Q: The target is a DUF3795 domain-containing protein, with this sequence: MNIKTSNAELIAPCGIDCGPCPIRRAPFDSDAAEELVSWFKENKWLEEQEGIGEIISKGMYCKGCRSDRKALHWSPDCRILECCVYEKELDYCYECSEFVCDRLEEWRKENSGHKKALKRLKKLKKKN

The starting binder is: SSMRRLFERLIDAARRIARERGEDLEIIERILDEIRDQFARGDPESEMRARRRAPSLIMSMMQ

A: All structures and binding changes here are computed predictions, with nothing measured in the lab.

Q: Is the binder's I27V mutant predicted to be an improvement or a regression?

A: Neither; it performs on par. Isoleucine and valine both rest against target E110 from helix 2, so the extra carbon seems dispensable. The starting design remains the parent sequence, the best so far.

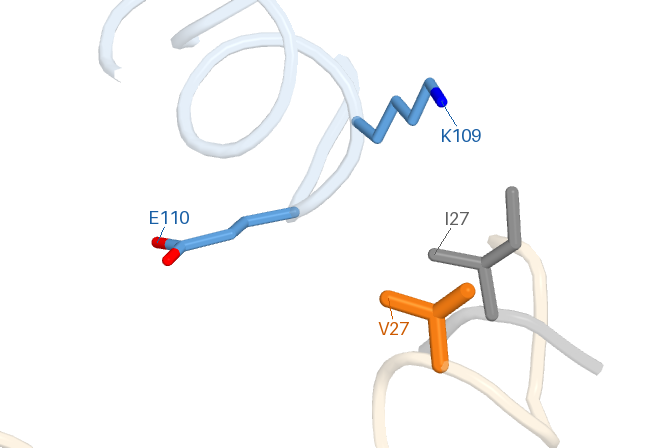
I27V beside target K109 and E110, with the old side chain gray, the new one orange and target residues blue. The close-ups each come from a single predicted structure, whose polar contacts are dashed; only those that persist from model to model count as bonds in the text.

Q: If we make E23V, do we lose predicted affinity?

A: Yes, it falls sharply. Binder E23, in a loop, lies against target N111 and S112 and hydrogen-bonds to both the backbone and side chain of S112. Valine's side chain cannot form those bonds, and the mutant has no reliable docked position.

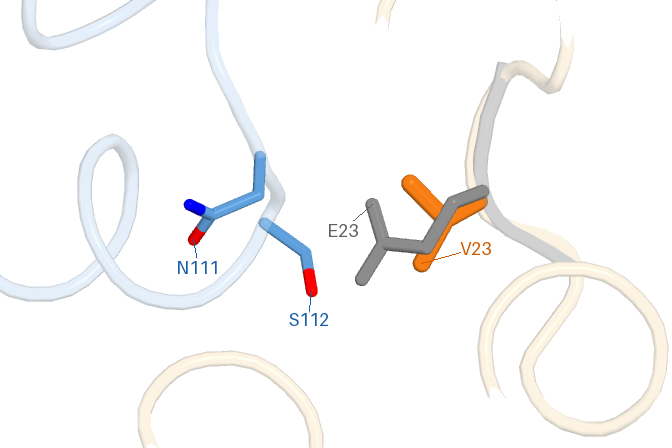
E23V, overlaid on the parent's pose, near target N111 and S112.

Q: Characterise the predicted binding outcome of E23R.

A: Severely impaired binding, again with uncertain placement. Arginine is polar, but it is longer, positive and donates hydrogen bonds where glutamate accepts them. Target S112 probably needs an acceptor.

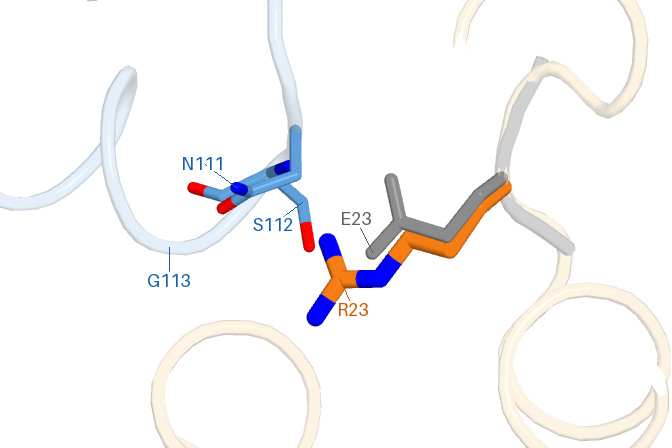
E23R, overlaid on the parent's pose, near target N111, S112 and G113.

Q: Estimate whether R49L improves, impairs or maintains binding.

A: It likely maintains it. Binder R49, on helix 3, forms a salt bridge with target D77, while leucine simply leans on that residue. The charge pair appears to add little, and the parent keeps arginine.

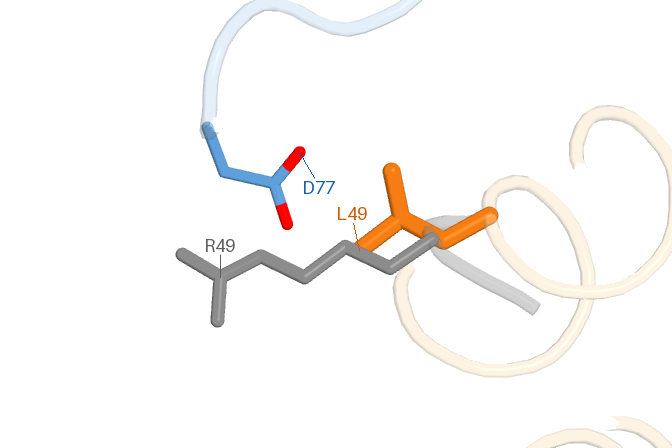
R49L beside target D77.

Q: If R9E were the only difference from the parent sequence, would predicted binding remain the same?

A: Yes, about the same. On helix 1, binder R9 only grazes target N43 and K44, and glutamate only grazes K44. Such slight contact may explain why reversing the charge matters so little.

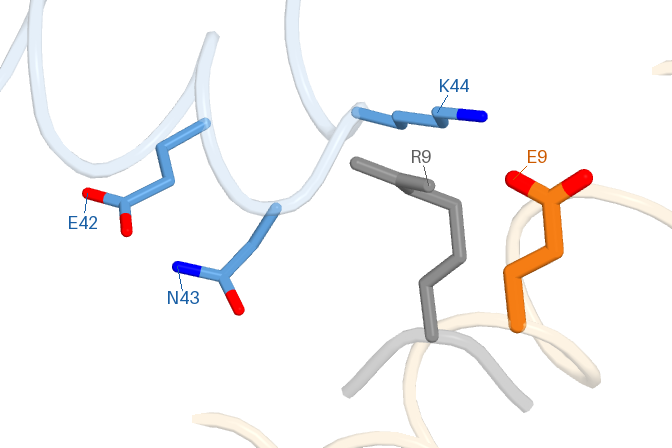
R9E near target E42, N43 and K44.

Q: Is predicted binding better after M61H, or not?

A: No, it's worse. Binder M61, late in helix 3, lies against target N111. Histidine replaces a flexible, nonpolar chain with a rigid, polar ring that may fit less well, though the mutant's pose is too uncertain to show how.

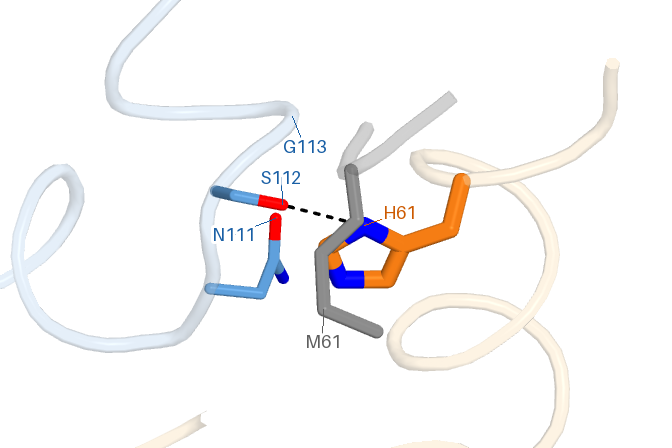
M61H near target N111, S112 and G113.

Q: In modelled binding, is I28Q an improvement or a regression?

A: A large regression, with no dependable pose. Binder I28 hardly reaches target E110 and N111, so direct contacts don't explain it. Perhaps the isoleucine helps hold helix 2 within the binder's fold.

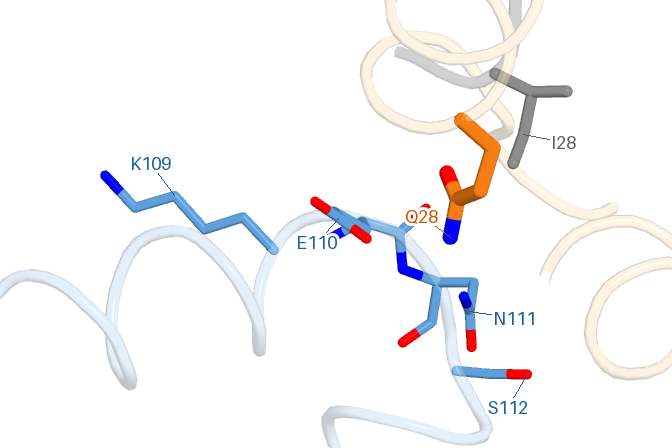
I28Q, overlaid on the parent's pose, near target K109, E110, N111 and S112.

Q: Does L10M cost us predicted affinity?

A: No, we gain it. Binder L10, on helix 1, packs against target W45. Methionine keeps that contact and also reaches target N43, plausibly because its longer, unbranched chain can follow the surface. This mutant becomes the parent sequence.

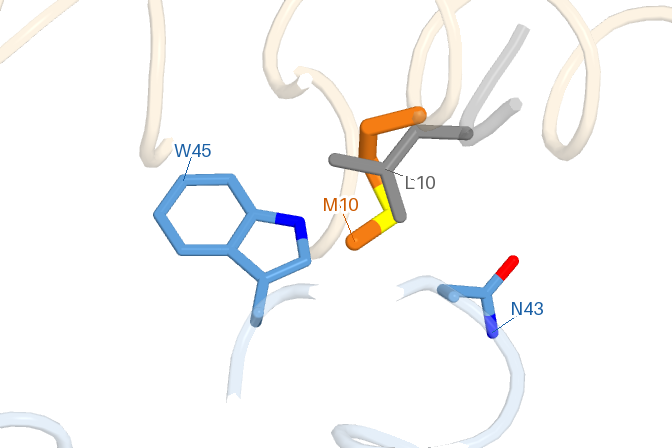
L10M beside target N43 and W45.

Q: What is the computed outcome of Q63R?

A: Impaired binding. The binder's terminal Q63 touches target I16 and G113 and hydrogen-bonds to the backbone of D17. Arginine gives these up and bonds through its own backbone to target K116, while binder S60 gains a backbone bond to G113. The exchange is apparently a poor one.

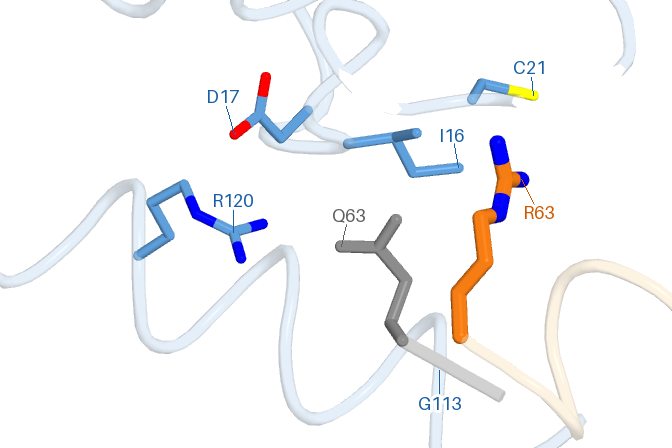
Q63R near target I16, D17, C21, G113 and R120.

Q: Would you expect L57Q to improve, impair or maintain binding?

A: It likely impairs it badly, and no convincing complex emerges. Binder L57, on helix 3, only brushes target N111 in the parent. As at position 28, a polar replacement may disturb the binder's own hydrophobic packing.

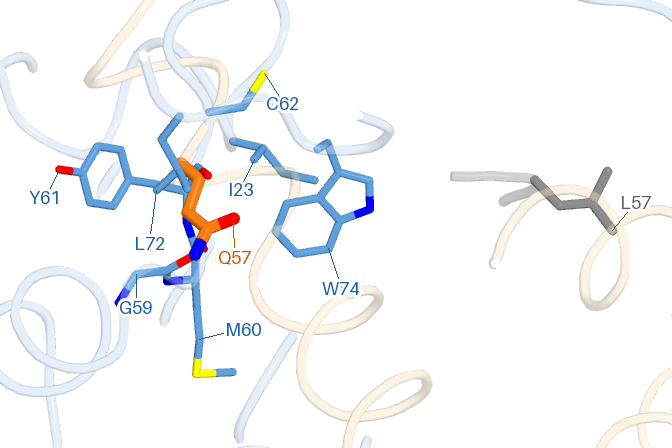
L57Q, overlaid on the parent's pose, with target residues including I23, M60, L72 and W74.

Q: With I27W as the only change, would predicted binding stay the same?

A: No, it would decrease greatly. The isoleucine contacts target E110, whereas the tryptophan mutant cannot be placed with confidence. Since valine is tolerated here, the large ring probably lacks room.

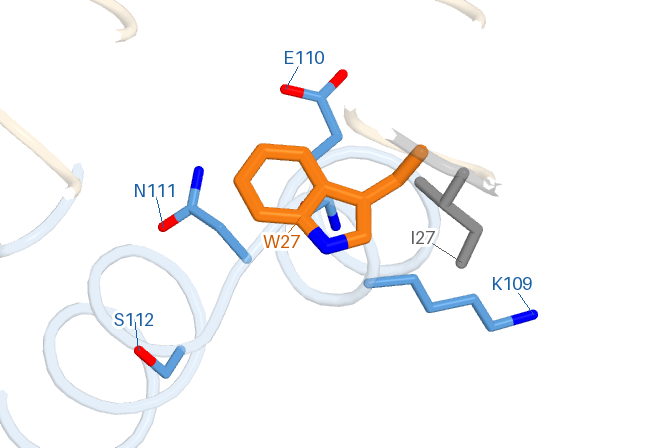
I27W, overlaid on the parent's pose, near target K109, E110, N111 and S112.

Q: Is modelled binding better after M10F?

A: No, it's worse. Phenylalanine keeps the contact with target N43 and adds W39, but loses W45, which both leucine and methionine touch. A stiff ring seems less able to settle against that tryptophan.

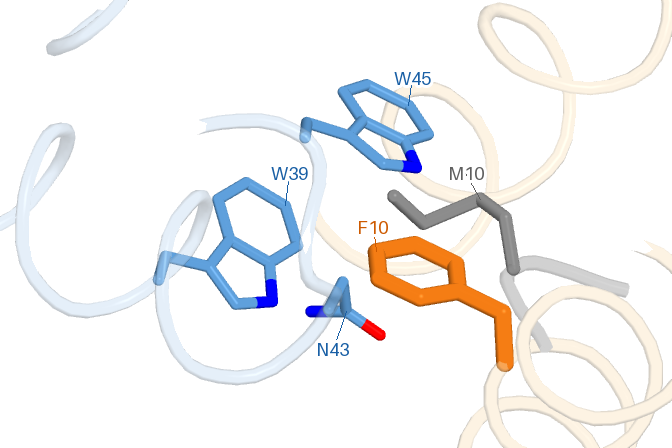
M10F beside target W39, N43 and W45.

Q: Is M61Y a predicted improvement or regression over the parent sequence?

A: A regression. Tyrosine still meets target N111, but the contacts around it shift. Binder I27 leaves target E110, Q63 leaves target I16, and S60 loses a hydrogen bond to target H114. New contacts from binder S60 to target G113 and binder M62 to target W39 apparently don't compensate. Taken with histidine, this suggests rings suit position 61 poorly.

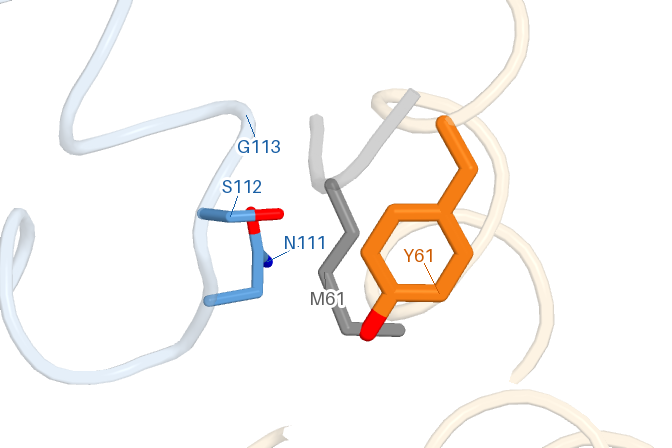
M61Y near target N111, S112 and G113.

Q: If we make E23N, is affinity expected to drop?

A: Yes, steeply, and the docking becomes unreliable. Asparagine can accept hydrogen bonds, but it is shorter than glutamate and uncharged. All three substitutions here suggest that bonding to target S112 takes glutamate's reach, its charge, or both.

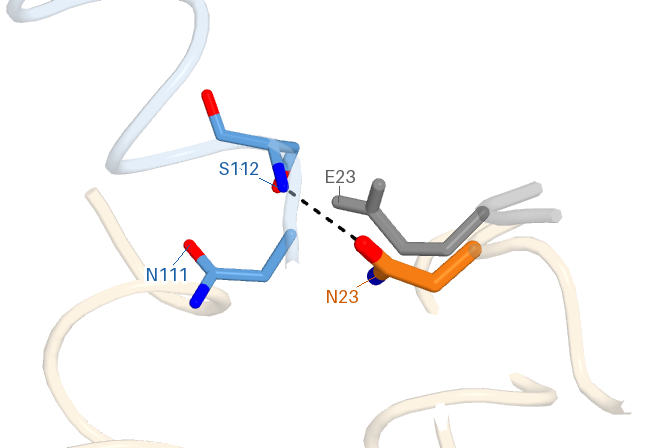
E23N, overlaid on the parent's pose, near target N111 and S112.

Q: How would you characterise predicted binding for P55L?

A: Greatly improved. In the parent, binder P55 on helix 3 touches only target W74. Leucine reaches target I23, W39, F40, M60 and W74, apparently filling a hydrophobic pocket. Removing proline may also steady the helix.

Elsewhere, binder R9 and R51 gain hydrogen bonds to the backbones of target K44 and K58, respectively, and binder M10 meets target M60. Binder S60 loses its bond to target H114, and Q63 lets go of target I16 and D17. The parent sequence now carries L10M/P55L.

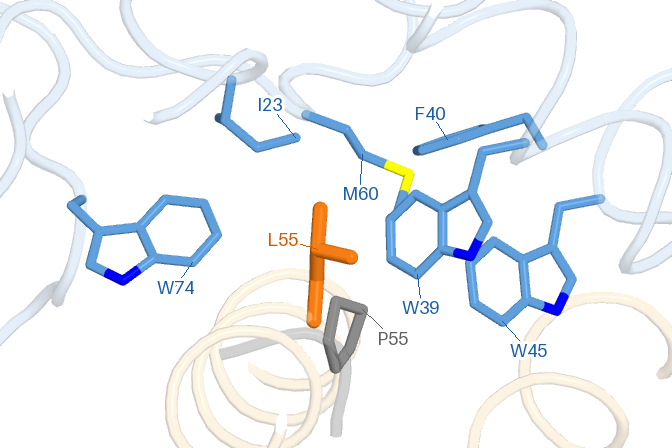
P55L among target I23, W39, F40, W45, M60 and W74.

Q: Estimate the effect of I31Q on binding.

A: It is likely maintained. Glutamine on helix 2 preserves isoleucine's contact with target E110 and adds a hydrogen bond to its backbone, while binder R52 gains contact with target W74. The additions bring no clear benefit, so I31 stays.

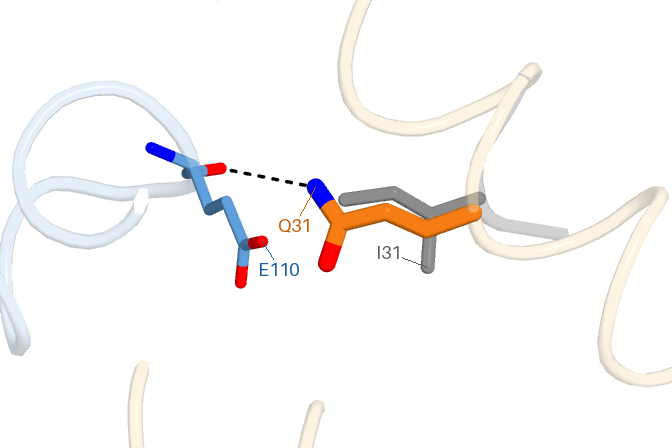
I31Q beside target E110.

Q: If only R16Q differed from the parent sequence, would predicted binding remain the same?

A: Yes, roughly. Binder R16, on helix 1, hydrogen-bonds to target N43, whereas glutamine makes no lasting contact with the target. That bond seems expendable, and the parent is unchanged.

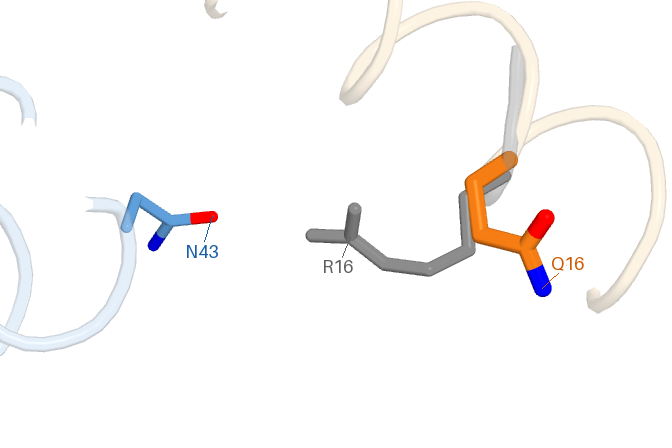
R16Q near target N43.

Q: Is computed binding better after L55V, or not?

A: No, it's worse. Valine keeps target W39 and W74 and picks up W45, but no longer reaches I23, F40 or M60. Binder R52 gains contacts with target W74, while binder M10, A13 and R51 lose theirs with target M60, W45 and K58, respectively. Like proline, valine seems too short to fill the pocket.

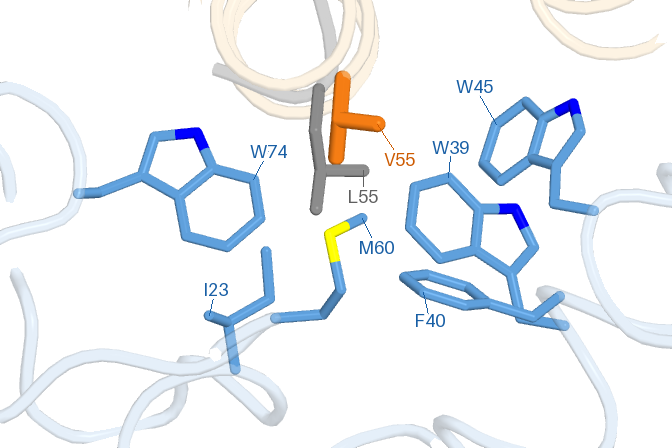
L55V among target I23, W39, F40, W45, M60 and W74.

Q: Which design comes out best overall?

A: The L10M/P55L mutant, which has a confidently modelled interface and is predicted to bind far better than the starting design: SSMRRLFERMIDAARRIARERGEDLEIIERILDEIRDQFARGDPESEMRARRRALSLIMSMMQ

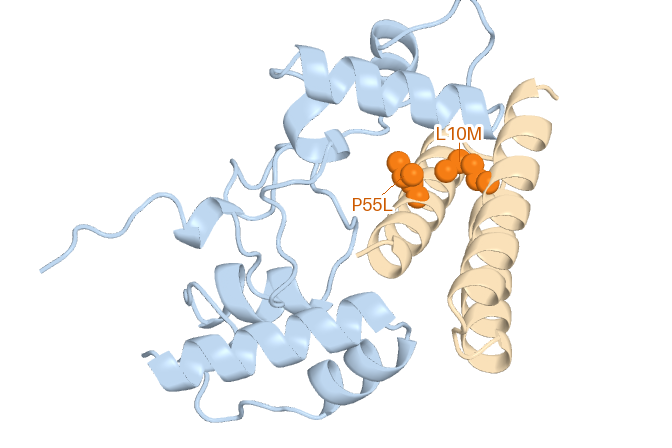
The final complex, with the target pale blue, the binder pale orange and the side chains that differ from the start as orange spheres.

Q: What does this target want from a binder?

A: The predictions favor hydrophobic side chains that fit its tryptophan-rich patch. Leucine at binder position 55 reaches the pocket of target I23, W39, F40, M60 and W74, and methionine at 10 lies against target W45 and M60. Binder I58 and M59 also cover this patch, and R52 and S56 hydrogen-bond nearby, though no substitution tests those four.

Along target E110 to S112, the predictions favor glutamate at binder position 23, a modest aliphatic side chain at 27 and methionine at 61. They also favor keeping binder I28 and L57, possibly for the fold. Positions 9, 16, 31 and 49 each tolerate the one substitution tried, so gaining or losing a peripheral polar contact need not matter.

The choices to avoid are valine, arginine or asparagine at 23, aromatic rings at 10, 27 or 61, glutamine at 28 or 57, arginine at 63, and proline or valine at 55.